Designing a minibinder for a ribonucleotide reductase activating protein

A tryptophan near the end of the target chain offers a broad aromatic surface beside a strand that a binder can pair with. The target is the anaerobic ribonucleoside-triphosphate reductase activating protein from Alkalispirochaeta, possibly just one domain of it. All structures and binding effects here are inferred by computation, not measured.

Target sequence: MNIHSFLSRSRVNGPGVRSVLWLQGCNRSCPGCFNPEALPATGGESVAVSDVLDWLPQREIEGVTFSGGEPFLQAAPLAMLGEAIRARGLSVLVYTGYLIDEIERSGKEDWIDLLSVADILIDGPYLKDVPPNHRWAGSGNQRVHILGDGIDFDDSDRSKDSSSEEGEIEFSIDNEGLVTVTGFPEGWT

Starting binder, 67 residues: GLLTLFDLEKYPRIKKLAEFVQELAKENASSDDEITLRFKANGDGVEVDYEDEEIVEEIKKKWKSLN

Here is the predicted structure of the unmutated complex.
Amino acid sequence: MNIHSFLSRSRVNGPGVRSVLWLQGCNRSCPGCFNPEALPATGGESVAVSDVLDWLPQREIEGVTFSGGEPFLQAAPLAMLGEAIRARGLSVLVYTGYLIDEIERSGKEDWIDLLSVADILIDGPYLKDVPPNHRWAGSGNQRVHILGDGIDFDDSDRSKDSSSEEGEIEFSIDNEGLVTVTGFPEGWT
Amino acid sequence: GLLTLFDLEKYPRIKKLAEFVQELAKENASSDDEITLRFKANGDGVEVDYEDEEIVEEIKKKWKSLN
């Protein structure tokens, strides 16, 4: 699969502490795209599913988030990865610009397989002018679907409204000095 | 280096904070562990979520002196 980035531990890309995998490539040209560097089909790194599994921390994560460009463009390898993640007792969160109805009606076996391993699906395109109404959604048109058993959200996750409250951003510094910036920058001006 | 997962050019305050964090990373170049810092804005300052309170206070102080 072609990836843009990997972060071993994040508190700003879904509930709890999660590894985050940003996929390379997206077929949408959303104005104000959240991560424009992940849009090209080229420029990522080609990795095996087994490599990503080896990158996962053995402790201190509760799940893995698939984000980036568009995860459903690489649904087959992500379904295999998601199955292995869930077999370890970890949850899978998937961000997608598609709607759940489109996925269910797609007739695509790999899309159905990826949907089947998602414990949380956050669907819908990012719309910069629609204020967010959930901590883990970038815009208010996006919906949070709880598909897995035992998934629970804090009330603060659900109470984030269209207010001017600044989102939380996260800086991670690796052992080579690379700084990764992620999170929800709305309200920072 | 700096890797951003959102359009940093739209957020001048975050861009300035990122440059500050890159300088912190250089000052601690001998670190052999990953370090994660979470920030929220607080007026002209920042709230920092990190386990070492002395480092938090130094970060807040340095940030305040730049702004």

The binder's first strand pairs with the target backbone from Ile169 to Ile173. Its N-terminal loop follows target Val179 to Thr182, and its first helix covers target Phe171 and that tryptophan, Trp188. Each variant is made from the best design so far, called the current lead, and compared with it.

1. What follows from changing glutamate 34 to tyrosine and isoleucine 35 to glutamate, where the binder's first strand begins? Result: The pair is expected to reduce affinity. A hydrogen bond to target Ser8 disappears, as do backbone bonds to target Ile173 and Phe171. Strand pairing seems to loosen, though neither edit can be blamed alone.

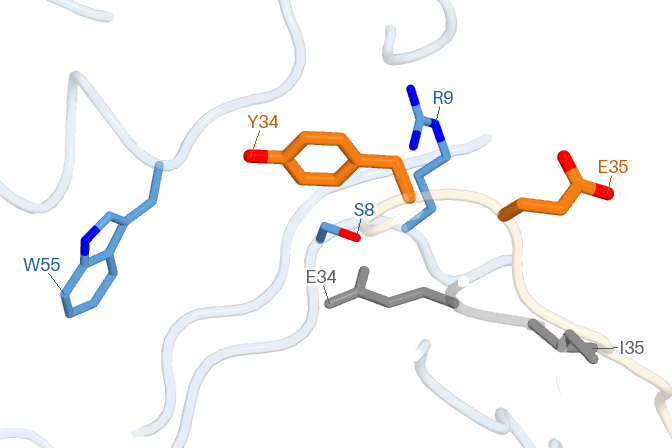
Glutamate 34 to tyrosine and isoleucine 35 to glutamate, with old side chains (gray) overlaid on the new (orange) near target Ser8, Arg9 and Trp55 (blue). Dashes in these pictures mark polar contacts in a single prediction; some don't hold up in repeat predictions, and the text doesn't count them.

2. What about leucine 3 to valine with tyrosine 11 to tryptophan, in the N-terminal loop? Result: The combination is predicted to be tolerated, and the current lead stays. The valine keeps the backbone bonds to target Val179 and Val181. The tryptophan leaves target Trp188 but hydrogen-bonds to the backbone of target Pro185, perhaps an even trade.

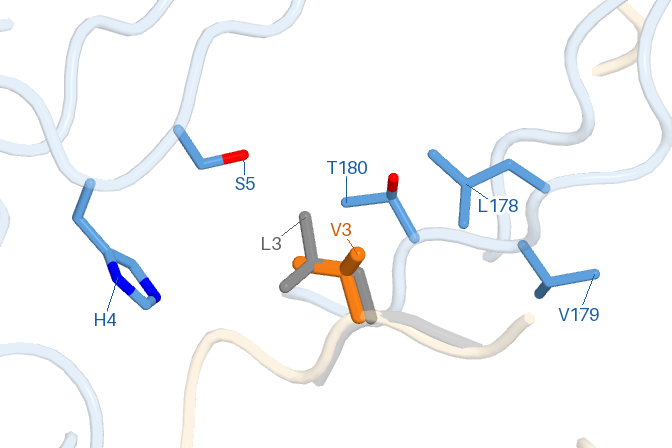
Leucine 3 to valine, beside target Leu178, Val179 and Thr180.

3. How does leucine 3 to lysine fare? Result: It is computed to be neutral and is not kept. The lysine adds a hydrogen bond to target Ser5 and retains the backbone bonds to target Val179 and Val181. In this pose, the position's backbone seems to matter more than its side chain.

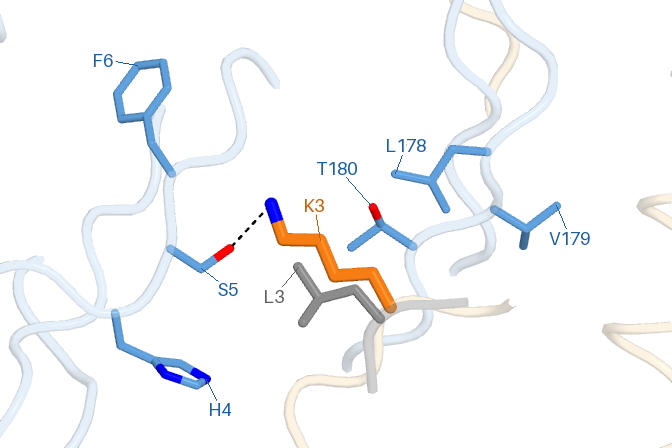
Leucine 3 to lysine, near target Ser5, Leu178 and Thr180.

4. What does phenylalanine 6 to alanine do in the same loop? Result: The edit is predicted to be severely damaging. The ring lay among target Phe34, Ile169, Val181, Thr182 and Pro185, and without it the binder cannot be placed reliably. Filling this largely hydrophobic pocket probably anchors the loop.

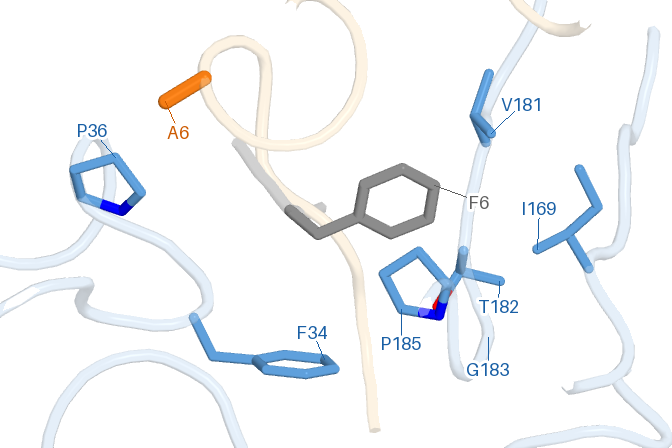
Phenylalanine 6 to alanine, laid onto the earlier pose among target Phe34, Ile169, Val181 and Pro185.

5. What comes of two loop edits, alanine 29 to threonine and alanine 41 to lysine? Result: The modelled interface improves, and both enter the current lead. Binder Lys41 rests on target Trp188, as the alanine did, and also hydrogen-bonds to the backbone of target Gly187. Binder position 29 has no consistent contact before or after, so the new bond is a plausible cause, though the edits were not separated.

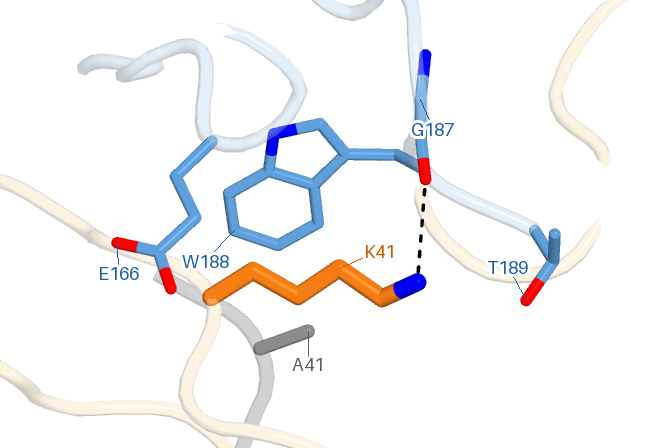
Alanine 41 to lysine, beside target Gly187 and Trp188.

6. How does the first strand respond to arginine 38 to glutamine? Result: The calculation strongly disfavors it. The arginine formed a salt bridge with target Glu168, despite lying near the positive target residues Arg11 and Arg135. Glutamine hydrogen-bonds to target Glu170 instead and leaves target Val12. Charge and reach may both matter, since variant 2 lost the same bridge without a net cost.

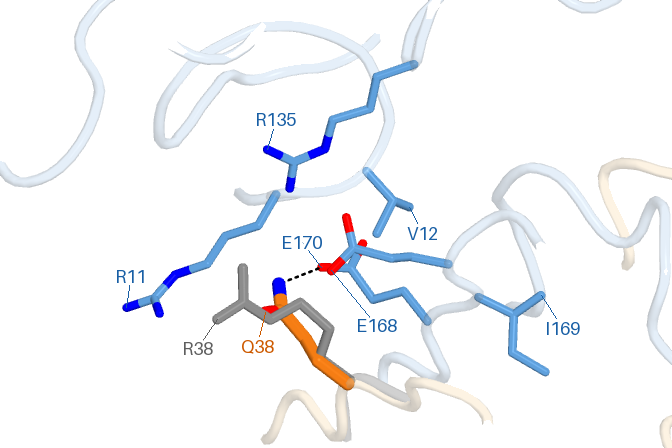
Arginine 38 to glutamine, near target Arg11, Glu168 and Glu170.

7. What happens with tyrosine 11 to histidine and lysine 41 to alanine, both in loops? Result: Together they are computed to be unfavorable. The smaller histidine keeps contact with target Pro185 but loses target Trp188 and a hydrogen bond to target Glu186. Alanine gives up the bond to target Gly187. Either site could account for the decline.

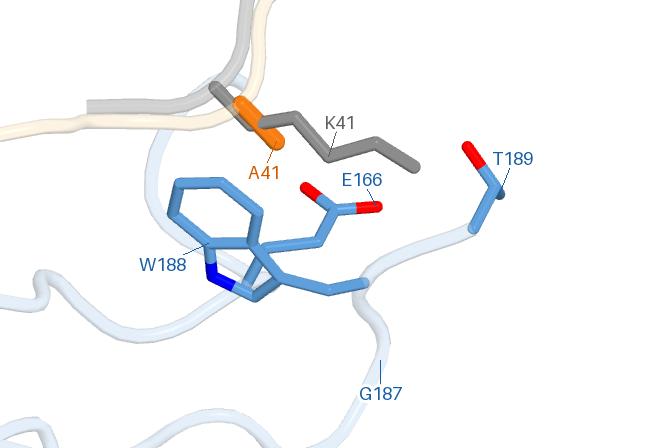
Lysine 41 to alanine, beside target Glu166, Gly187 and Trp188.

8. What if phenylalanine 6 to leucine accompanies arginine 13 to lysine in the first helix? Result: This variant is expected to reduce affinity. Leucine stays in the pocket but no longer reaches target Phe34, Ile169 or Gly183. The lysine keeps contact with target Thr189 and adds a hydrogen bond, making an underfilled pocket the likelier explanation.

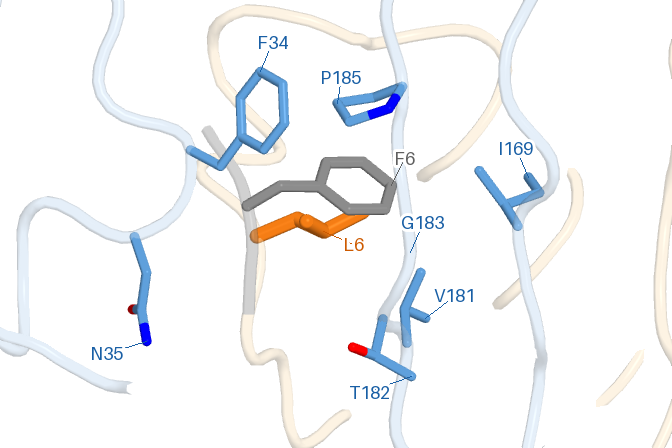
Phenylalanine 6 to leucine, among target Phe34, Ile169, Val181 and Pro185.

9. What is the effect of tryptophan 63 to phenylalanine, in the second helix? Result: The modelled interface deteriorates sharply. Both rings touch target Trp188, so the contacts do not explain the drop. The larger ring may better support the binder's own core.

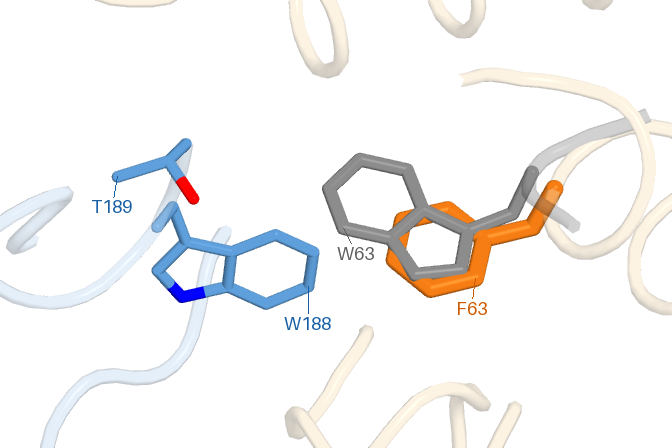
Tryptophan 63 to phenylalanine, near target Trp188 and Thr189.

10. How about threonine 4 to serine with tryptophan 63 to methionine? Result: The pair is predicted to be highly damaging. Binder loop position 4 only grazes the target either way, and methionine still meets target Trp188. Alongside variant 9, this suggests a need for tryptophan that the contacts do not reveal.

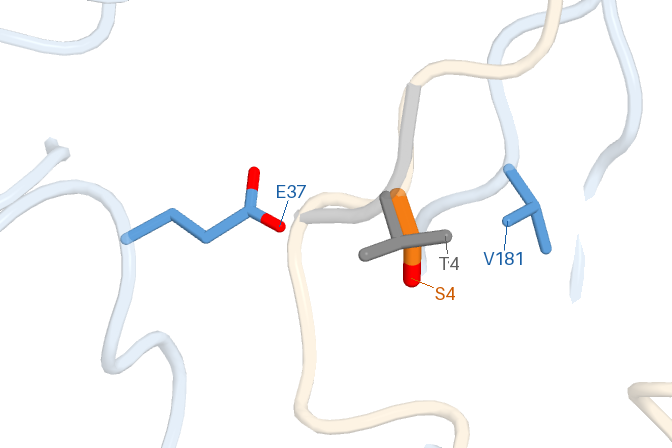
Threonine 4 to serine, near target Glu37 and Val181.

11. What do isoleucine 35 to methionine and threonine 36 to leucine bring to the first strand? Result: They are disfavored by the calculation. Methionine preserves the backbone bond to target Ile173, while leucine extends beyond target Glu170 to target Arg9, Arg11 and Ser172. These added contacts leave the outcome unexplained. Losing two beta-branched residues, which suit strands, may contribute.

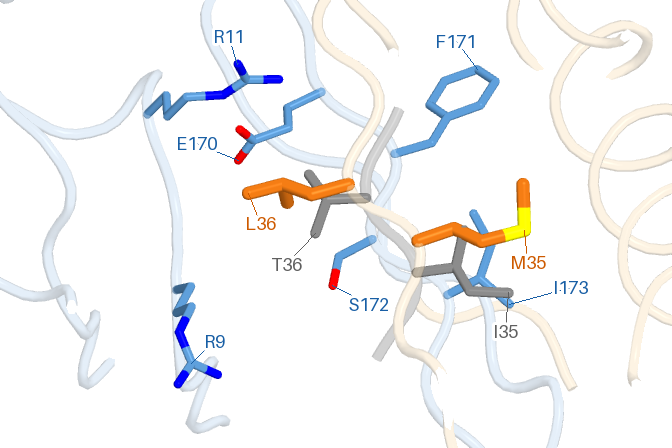
Isoleucine 35 to methionine and threonine 36 to leucine, near target Arg11, Glu170 and Ile173.

12. Where does leucine 5 to tyrosine, in the N-terminal loop, leave the design? Result: The edit is computed to be unfavorable. Tyrosine keeps the contacts with target Trp22 and Thr182 and hydrogen-bonds to target Ser5. However, binder Gly1 loses its backbone bond to target Val179, and the bond to target Phe34 passes from binder Asp7 to Phe6. The bulkier ring may strain the loop.

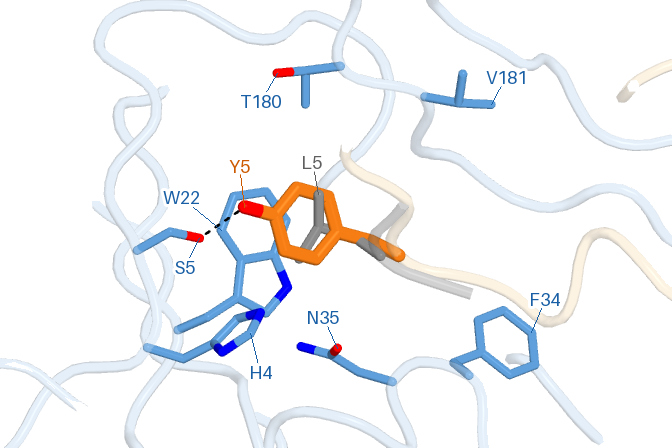
Leucine 5 to tyrosine, near target His4, Ser5 and Trp22.

13. What follows from tyrosine 11 to aspartate with alanine 18 to serine, the latter in the first helix? Result: They are expected to reduce affinity greatly. Aspartate touches target Thr189 but abandons target Pro185, Glu186 and Trp188. Serine puts a polar group where alanine met target Phe171. Both edits plausibly weaken hydrophobic packing.

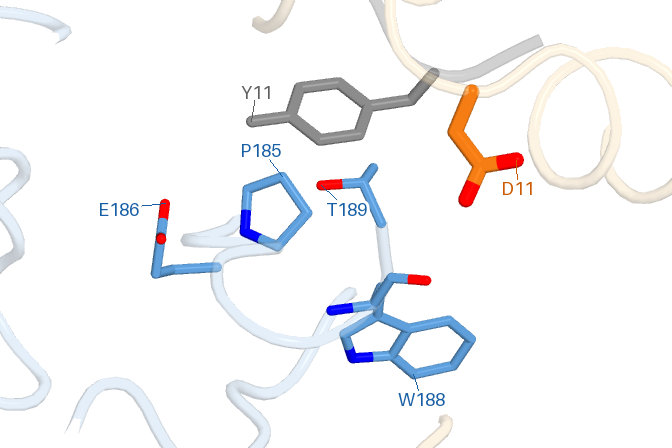
Tyrosine 11 to aspartate, near target Pro185, Trp188 and Thr189.

14. How do aspartate 7 to tyrosine in the N-terminal loop and valine 21 to phenylalanine in the first helix fare? Result: The modelled interface deteriorates. Tyrosine lies against target Cys33, Phe34 and Pro185 but lacks the aspartate's backbone bond to target Phe34. Phenylalanine exchanges target Ile173 for Val179. The pose also shifts, taking the binder's N-terminus off target Val179, so the cause is hard to assign.

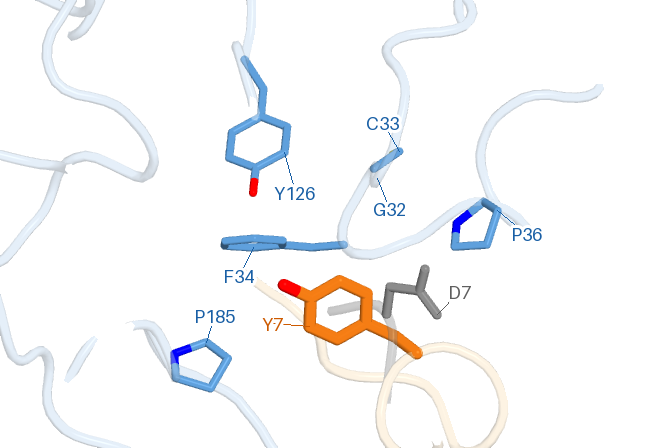
Aspartate 7 to tyrosine, near target Cys33, Phe34 and Pro185.

15. What does glutamate 51 to proline do in the loop after the second strand? Result: It is predicted to be advantageous and joins the current lead. Neither residue makes lasting contact with the target, yet the pose changes, and binder Gly1 leaves target Val179 to bond with target Asn13, Thr182 and Gly183. Variant 14 made the same exchange, so that alone cannot explain the gain. Proline may help indirectly by stiffening its loop.

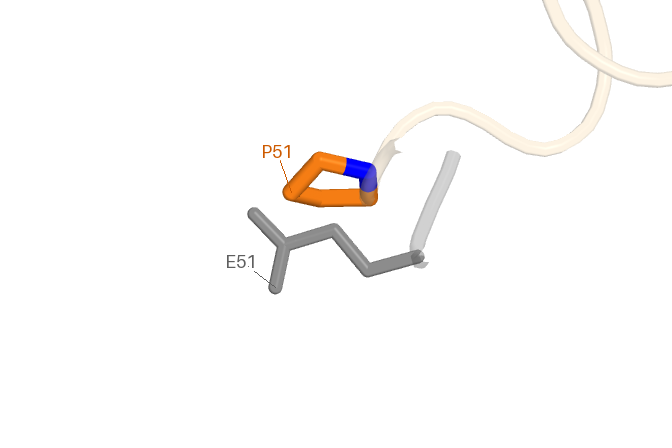
Glutamate 51 to proline, with the old binder overlaid on the new pose and no target residue close enough to draw.

The best design carries alanine 29 to threonine, alanine 41 to lysine and glutamate 51 to proline. Together they are expected to enhance affinity greatly over the start, and the interface is predicted with confidence.

Final binder: GLLTLFDLEKYPRIKKLAEFVQELAKENTSSDDEITLRFKKNGDGVEVDYPDEEIVEEIKKKWKSLN

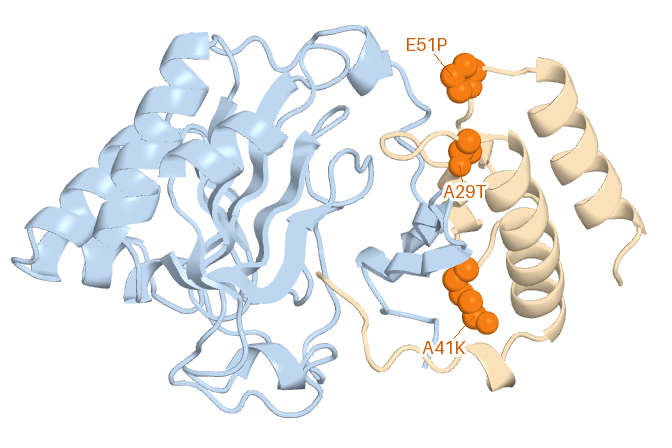
The final complex, with the target pale blue, the binder pale orange and the changed side chains as orange spheres.

What does this target want from a binder? The predictions favor backbone pairing from binder positions 35, 37 and 39 to target Ile173, Phe171 and Ile169, with binder Arg38 reaching target Glu168 and Glu170. They also favor a large hydrophobic side chain in the pocket lined by target Phe34, Ile169, Val181 and Pro185. Binder Phe6 fills it at first. In the final pose binder Leu3 takes over and Phe6 moves toward target Phe171 and Trp188, so the earlier tolerance at position 3 may no longer hold.

Around target Trp188, the calculations prefer a large aromatic residue at binder position 11, lysine at 41 and tryptophan at 63. Binder Thr29 ends up hydrogen-bonded to the backbone of target Asn175, and proline is favored at binder position 51, away from the interface. The predictions argue against shrinking the aromatic residues, replacing Arg38 with glutamine, disturbing the paired strand or adding bulk to the N-terminal loop merely to gain contacts.